# Mutating an antibody against an ACT domain-containing protein

The target is an ACT domain-containing protein from a Gemmatimonadales bacterium. Its binding site spans several strands, with neighbouring helical and loop residues.

Target sequence: MHAQYTVTALTEKENSSFLRLISAMGRHRIAIESYACSTSRSGATYKHVLTVRARPEGMRRAVKQIGGYVGVLGICYRGLEENANSEKAG

Starting antibody Fv: VH: QVQLVESGGGLVKPGGSLRLSCAASGFTFSDYSMSWVRQAPGKGLEWVGRIKSKADGYTTDYAAPVKGRFTFSRDDSKNTLYLQMSSLKTEDTALYYCTTGNEWYGRLGNGLDYWGQGTLVTVSS VL: DIQMTQSPSSLSASVGDRVTITCRASQSISSNLNWYQQKPGKAPKFLIYAAEYLEGGVPSRFRGSGSGTDFTLTISSLQPEDFATYYCQQYHNNRFTFGQGTKVEIK

Here is the predicted structure of the unmutated complex.
């Protein structure tokens, strides 16, 4: 069963960061619905915000892998059901 | 909407035991690490410990003052976090918060994005 | 454990003032620092993660900066709702410690 997530990644300013993120999403069968990137206020990092659909296990494995990449400060995800939620998870 | 509701606080004598509960809703509880943070009356925040998700083996970490006396557990089928306290001391008197936050992977650690309103534990003779 | 020392312990300020709070770690924590706001009788509210990034819904007058051992939280123009106690919190090496808090009071 697929769920919808927001993914936030903080990376060093490096062109290949985007390509590695996208490639990892594909390898983990994560469907990207939107992507936005901005520079941090310090100017030293990129902030990547994605909306995705994935199986929960695939999402977790992807973020663990991406978190280990050179140039990635960190990555996390949050269920969008939480953000829309008056709905009960159960 | 994420909601965390603590219960089980009360008055207990030194050396006693008490079990706190935290009922969670509005998110996939089994995916999240859960923490307890306490605040003595008029004092600052003190992290008590953390229990990780099922995928991370439910491993626990405790702050030094409570290690060996407090035990965390969780029941993912009931969306409930537990704190078993034993050998209670007067310095354990505090408002106990249940907290959680996003799991950061990489060089960043976890924040505590969501907090309950706390349950008061008073340890006095 | 890593000790976090906030400065000052309290301050008085007027609406519109620029307020700066500092937090110092006993060893390098890179950018593994969060900031929280707590009003009396309420649970803490998460403001800033990774030293500089605002949580959603936090007003842009809040700014975090620093890395290593020295960190600051700045409120560029203090509003009535900003009178509260502020805590820094490190999360380096999977163990959390909080600073002792900085109380911001109306003058």
């Amino acid at each position: 069963m697929h769920a919808q997530y927001t993914v936030t990644a903080l990376t060093e300013k490096e062109n290949s960061s985007f390509l590695r993120l996208i490639s990892a999403m594909g390898r983990h069968r994560i469907a990207i619905e939107s992507y936005a990137c901005s520079t941090s206020r310090s100017g030293a990092t990129y902030k990547h915000v994605l909306t995705v659909r994935a199986r929960p296990e695939g999402m977790r494995r992807a973020v663990k892998q991406i978190g280990g990449y050179v140039g990635v400060l960190g990555i996390c995800y949050r269920g969008l059901e939480e953000n829309a939620n008056s709905e009960k998870a159960g | 909407q994420v909601q965390l509701v603590e219960s089980g606080g009360g008055l207990v004598k030194p050396g006693g035991s008490l079990r706190l509960s935290c009922a969670a809703s509005g998110f996939t509880f089994s995916d999240y690490s859960m923490s307890w943070v306490r605040q003595a009356p008029g004092k600052g925040l003190e992290w008590v410990g953390r229990i990780k998700s099922k995928a991370d083996g439910y491993t626990t970490d405790y702050a030094a003052p409570v290690k060996g006396r407090f035990t965390f557990s969780r029941d993912d089928s009931k969306n409930t976090l537990y704190l078993q306290m034993s050998s209670l001391k007067t310095e354990d008197t505090a408002l106990y918060y249940c907290t959680t936050g996003n799991e950061w992977y990489g060089r960043l650690g976890n924040g505590l994005d969501y907090w309950g309103q706390g349950t008061l534990v008073t340890v006095s003779s | 454990d890593i000790q976090m020392t906030q400065s000052p312990s309290s301050l008085s300020a007027s609406v519109g003032d620029r307020v700066t709070i500092t937090c110092r770690a006993s060893q390098s924590i890179s950018s593994n620092l969060n900031w929280y706001q707590q009003k009396p009788g309420k649970a803490p509210k998460f403001l800033i993660y990774a030293a500089e990034y605002l949580e959603g819904g936090v007003p842009s007058r809040f700014r975090g900066s620093g890395s290593g051992t020295d960190f600051t939280l700045t409120i560029s123009s203090l509003q009535p709702e900003d009178f509260a106690t502020y805590y820094c919190q490190q999360y380096h090496n999977n163990r959390f410690t909080f600073g002792q808090g900085t109380k911001v009071e109306i003058k």

Residues are numbered sequentially along each chain, not by an antibody scheme. Antibody residues are marked heavy or light; all others are the target's. Every structure and outcome here is computed, and none is measured.

Initially, in CDR-H3, heavy W104 lies against T8, L10, G74, I75 and C76, while heavy Y105, R107 and L108 form backbone hydrogen bonds with the target. Heavy D113 and light E55 form salt bridges with R78. Each mutant is compared with its parent, the best design so far.

## Heavy G to F at position 106 and L to N at position 108

Can this double mutant out-bind the starting design?

Prediction: No, it roughly ties, and the parent stays.

In CDR-H3, heavy G106 only grazes G67 and L73, whereas phenylalanine rests against L73 and G74. Heavy L108 contacts L10, L73 and G74, but asparagine finds no steady partner. The antibody shifts, gaining hydrogen bonds to K64 and E12 and losing the backbone bond between heavy R107 and L73. Gains and losses may cancel.

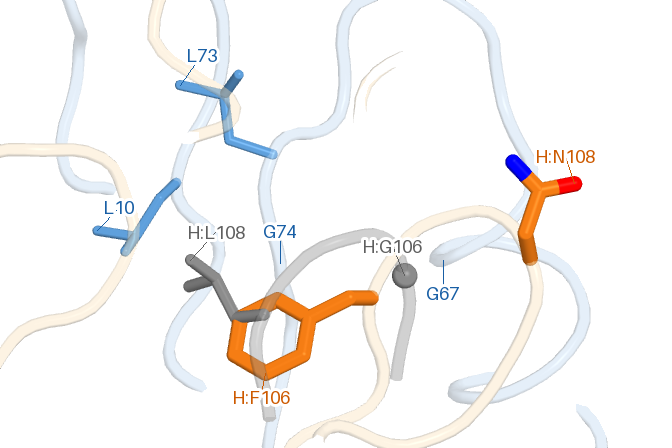
Heavy G to F at position 106 and L to N at position 108, with old side chains gray, new ones orange, and target L10, G67, L73 and G74 blue. Dashes in these pictures mark polar contacts in a single prediction; the description keeps to bonds found in a majority of the models.

## Heavy Y to L at position 105

Would the antibody bind better or worse after this mutation?

Prediction: Worse, apparently. The parent stays.

Heavy Y105 leans on the helical residues V63 and K64 while its backbone bonds to I75. The leucine mutant cannot be placed reliably, so its contacts are unknown. A smaller, branched side chain may cover the helix less well than a ring.

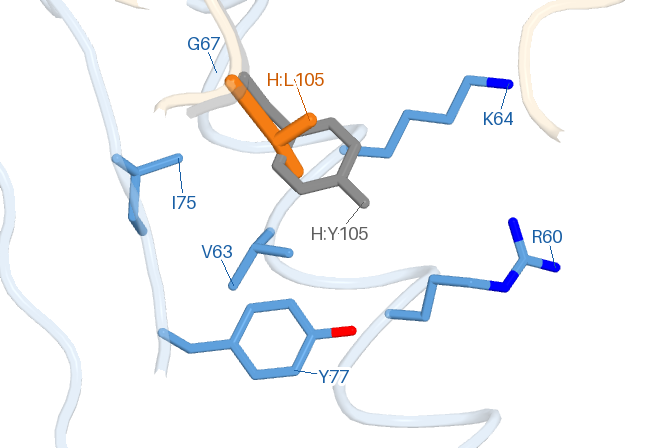
Heavy Y to L at position 105, with target V63, K64 and I75.

## Heavy G to F at position 106

In the model, does this mutation alone tighten or loosen the complex?

Prediction: It loosens the complex greatly and is dropped.

Replacing the glycine beside G67 and L73 leaves no dependable binding arrangement. The same phenylalanine is tolerated alongside heavy N108, so the loop may accommodate a ring only when that neighbour also changes.

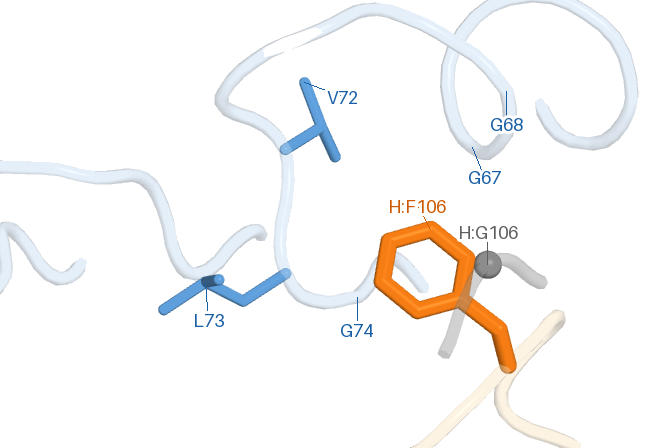
Heavy G to F at position 106, with target G67, L73 and G74.

## Heavy G to L at position 106

Does leucine here make the antibody a weaker binder?

Prediction: Yes, a weaker binder. Glycine stays.

The model cannot settle how this mutant docks. Since heavy G106 makes so little contact, its value may lie in its small size or the backbone turns it permits.

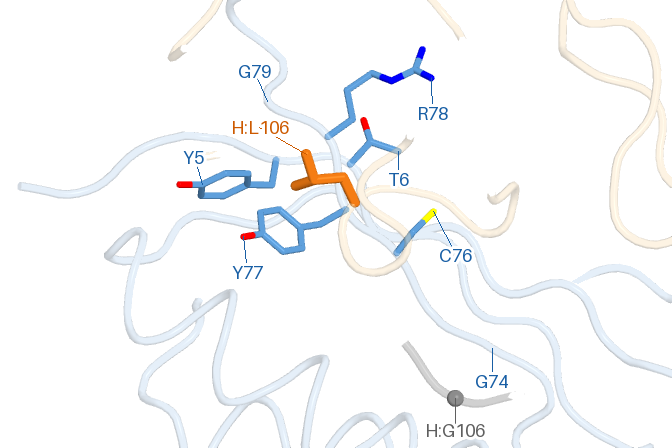
Heavy G to L at position 106, laid onto the parent's pose, with target G74, C76 and Y77.

## Heavy W to Y at position 104 and G to T at position 106

Is this pair likely to reinforce the interaction?

Prediction: No, it likely undermines it. Neither mutation is kept.

Heavy W104 spreads across the strands at T8, L10 and G74 to C76; the mutant's placement is uncertain. Tyrosine offers a smaller ring, and threonine restricts a backbone that glycine leaves flexible. Either or both could be responsible.

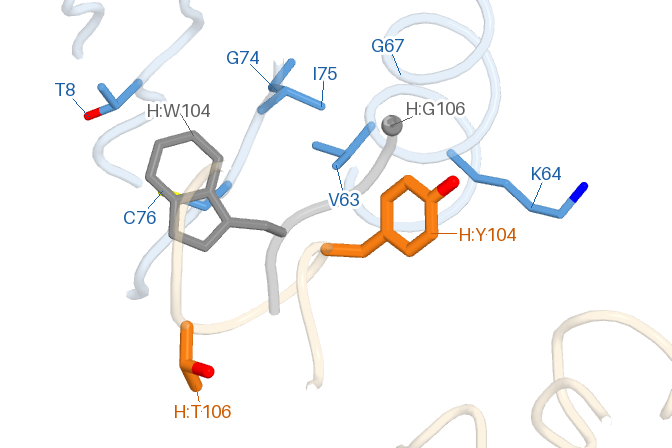
Heavy W to Y at position 104 and G to T at position 106, with target T8, G67, G74, I75 and C76.

## Heavy Y to T at position 32

Would ordering this mutant give me a better binder than I have now?

Prediction: Yes, a better binder is expected. It becomes the parent.

In CDR-H1, heavy Y32 merely brushes R78 and G79, and threonine makes no lasting contact, so direct contacts do not explain the gain. The antibody repositions, perhaps because removing the ring lets it settle more comfortably.

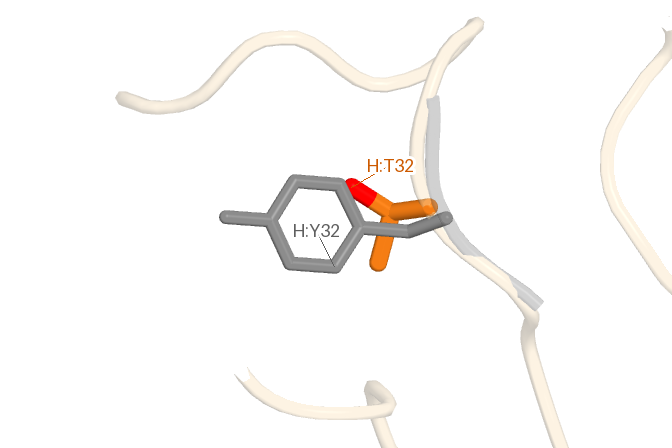
Heavy Y to T at position 32, with the old antibody laid onto the new pose and no target residue close enough to draw.

## Heavy D to I at position 56

Can this mutant out-bind its parent?

Prediction: No, it falls far short. Aspartate stays.

In the current parent, heavy D56 of CDR-H2 forms a salt bridge with K64. Uncharged isoleucine cannot replace it and has no steady contact. The antibody shifts, separating light Y49 from L10 and breaking light E52's hydrogen bonds to S40 and R41. The charge pair may help orient the whole Fv.

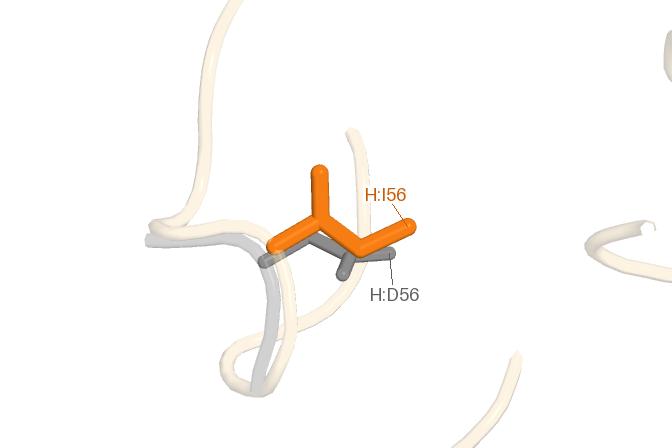
Heavy D to I at position 56, with the old antibody laid onto the new pose and no target residue within drawing range.

## Heavy E to Q at position 103

Would binding be better or worse with glutamine here?

Prediction: Neither, it should be similar. The parent stays.

Heavy E103 in CDR-H3 skims I75 and C76, while the similarly sized, neutral glutamine packs against C76. Neither the charge nor the added contact seems decisive.

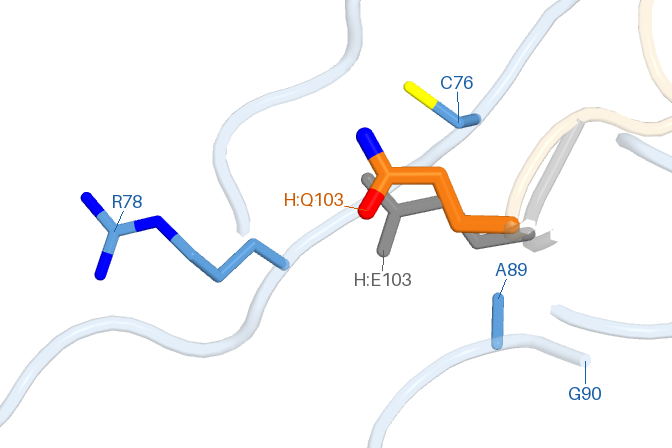
Heavy E to Q at position 103, with target C76 and R78.

## Light Y to R at position 53

Does this mutation tighten or loosen the modelled complex?

Prediction: It loosens the complex sharply. Tyrosine stays.

Light Y53 in CDR-L2 covers L10 and hydrogen-bonds to T45. With arginine, no trustworthy arrangement emerges. A flexible, positive side chain probably suits hydrophobic L10 poorly and may be repelled by nearby K47.

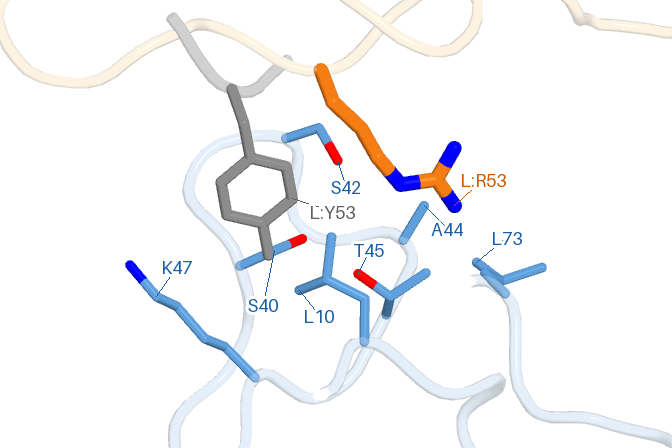
Light Y to R at position 53, with target L10, T45 and K47.

## Light S to M at position 31 and N to F at position 32

Might these mutations make the antibody a weaker binder?

Prediction: Not weaker; stronger, in fact. Both carry forward.

In CDR-L1, light S31 and N32 only graze the target. Methionine now rests on T45 and L73, and phenylalanine on L73. As the antibody shifts, light Y53 meets K47 and heavy Y105 leaves Y77. Covering hydrophobic L73 plausibly helps, though neither mutation can be credited alone.

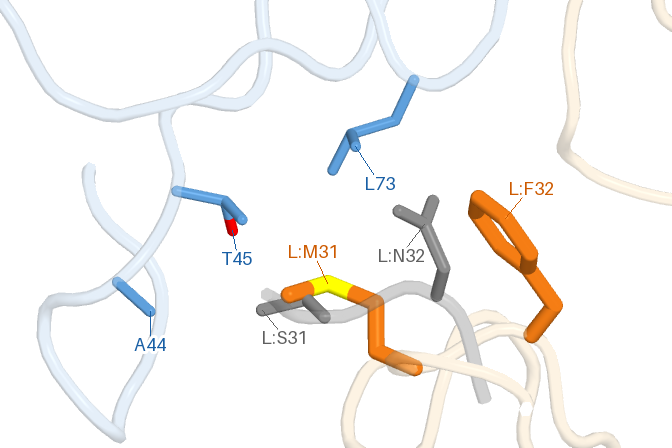
Light S to M at position 31 and N to F at position 32, with target A44, T45 and L73.

## Heavy Y to I at position 105

Is isoleucine here likely to reinforce the interaction?

Prediction: No, it likely undermines it severely. Tyrosine stays.

Heavy I105 keeps the V63 contact and the backbone bond to I75 but loses K64. Together with the leucine result, this suggests that hydrophobicity is insufficient without the ring's reach along the helix.

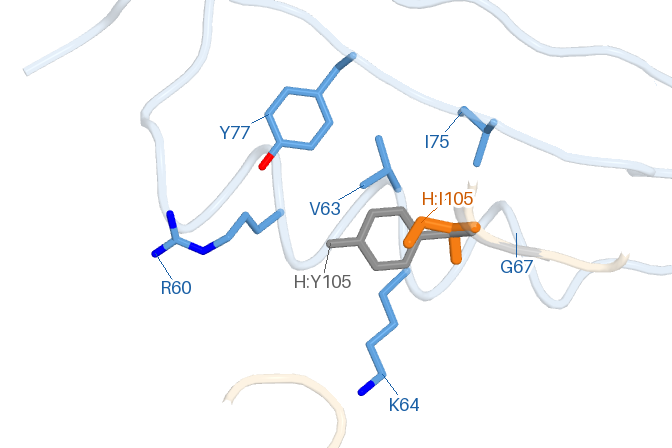
Heavy Y to I at position 105, with target V63, K64 and I75.

## Heavy L to R at position 108

Would ordering this mutant get me a better binder?

Prediction: No, a much worse one is expected. The parent stays.

Here heavy L108 touches L10 and forms a backbone bond with L73. Arginine lies against L73 but loses both original interactions, probably because its charge fits this nonpolar patch badly.

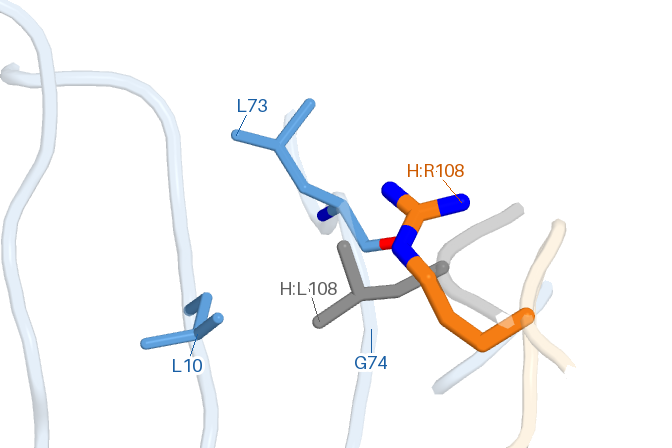
Heavy L to R at position 108, with target L10, L73 and G74.

## Heavy T to S at position 28 and light F to N at position 32

Can this double mutant out-bind the parent?

Prediction: Yes, it can, and it becomes the parent.

Heavy T28 in CDR-H1 has no steady contact, whereas the smaller serine nestles against G79. Restoring light N32 gives up its predecessor's contact with L73. Heavy Y105 regains Y77 and heavy D113 pairs with R78, while light M31 leaves T45 and light Y49 leaves L10. The light phenylalanine appears dispensable, but the two effects cannot be separated.

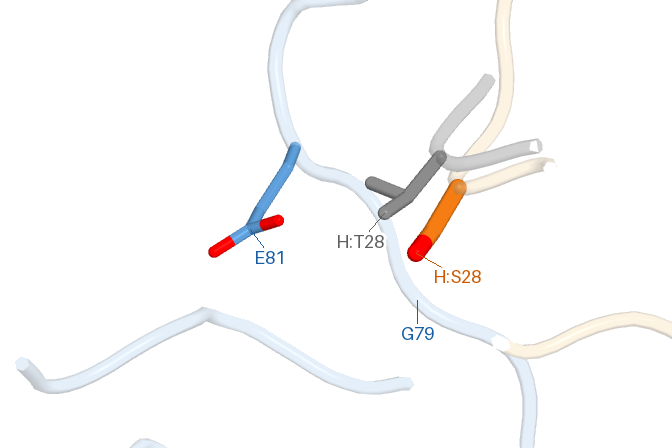
Heavy T to S at position 28, with the old antibody laid onto the new pose, beside target G79 and E81.

## Heavy L to N at position 108

Would the antibody bind better or worse with this mutation alone?

Prediction: Far worse, apparently. Leucine stays.

Heavy L108 covers L10, L73 and G74, and the mutant cannot be docked with confidence. Polar asparagine probably serves this patch poorly. Its earlier tie, in a different parent, includes heavy F106, which may compensate by covering L73 and G74.

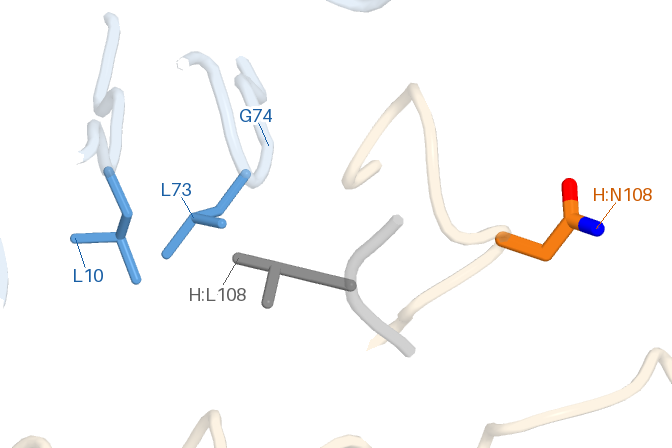
Heavy L to N at position 108, laid onto the parent's pose, with target L10, L73 and G74.

## Heavy N to R at position 102

In the model, does arginine here tighten or loosen the complex?

Prediction: It tightens the complex and is kept.

In this parent, heavy N102 of CDR-H3 hardly reaches R78; the longer arginine lies against C76. Meanwhile heavy F27 meets R78, and the backbones of heavy G26 and S28 hydrogen-bond to E82 and E81, respectively. No new salt bridge appears, so the benefit may come from packing and a closer CDR-H1 fit.

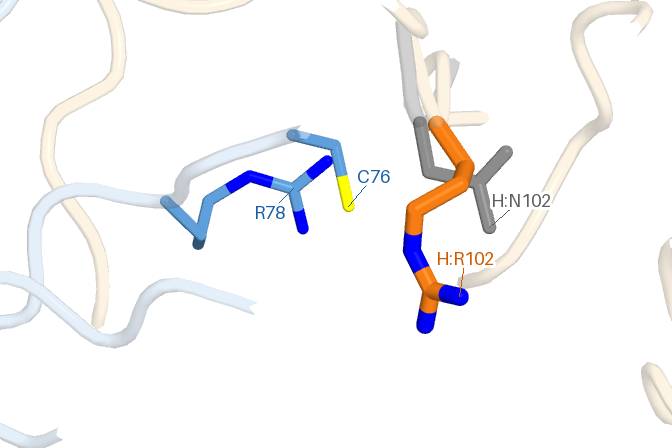
Heavy N to R at position 102, with target C76 and R78.

## What this target wants from a binder

The best design overall: VH: QVQLVESGGGLVKPGGSLRLSCAASGFSFSDTSMSWVRQAPGKGLEWVGRIKSKADGYTTDYAAPVKGRFTFSRDDSKNTLYLQMSSLKTEDTALYYCTTGREWYGRLGNGLDYWGQGTLVTVSS VL: DIQMTQSPSSLSASVGDRVTITCRASQSISMNLNWYQQKPGKAPKFLIYAAEYLEGGVPSRFRGSGSGTDFTLTISSLQPEDFATYYCQQYHNNRFTFGQGTKVEIK

It carries heavy T to S at position 28, Y to T at position 32 and N to R at position 102, plus light S to M at position 31. It is predicted to bind far better than the start, with a confidently modelled interface.

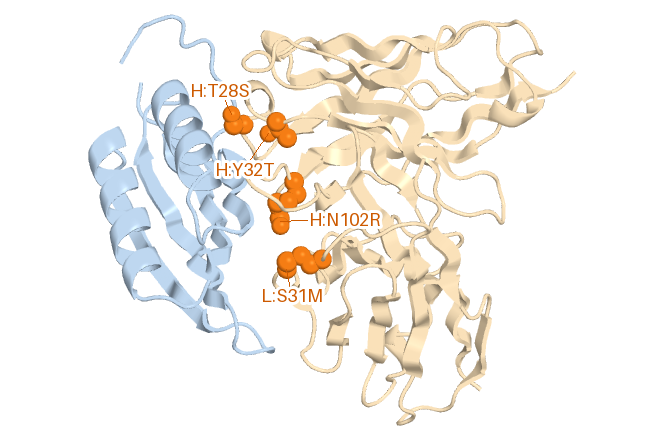
The final complex, with the target pale blue, the antibody pale orange and side chains that differ from the start as orange spheres.

At the centre, the predictions favor an aromatic and hydrophobic CDR-H3: heavy W104 across the strands, heavy Y105 against V63 and K64, and heavy L108 over L10 and L73. Backbone bonds to L73 and I75 secure the loop, and long heavy R102 reaches C76.

Around it, they favor light Y53 against L10 and acidic partners for basic residues. Heavy D113 pairs with R78, and heavy D56 ends up paired with R60. Small side chains at heavy positions 28 and 32 accompany a CDR-H1 that hydrogen-bonds along G79 to N83. Light M31 has no steady final contact, so its contribution is uncertain.

The predictions disfavor leucine or isoleucine at heavy 105, arginine at heavy 108 or light 53, and a hydrophobic replacement for heavy D56. Enlarging heavy G106 or making heavy L108 polar also fares poorly alone, and the combination of phenylalanine and asparagine there only breaks even.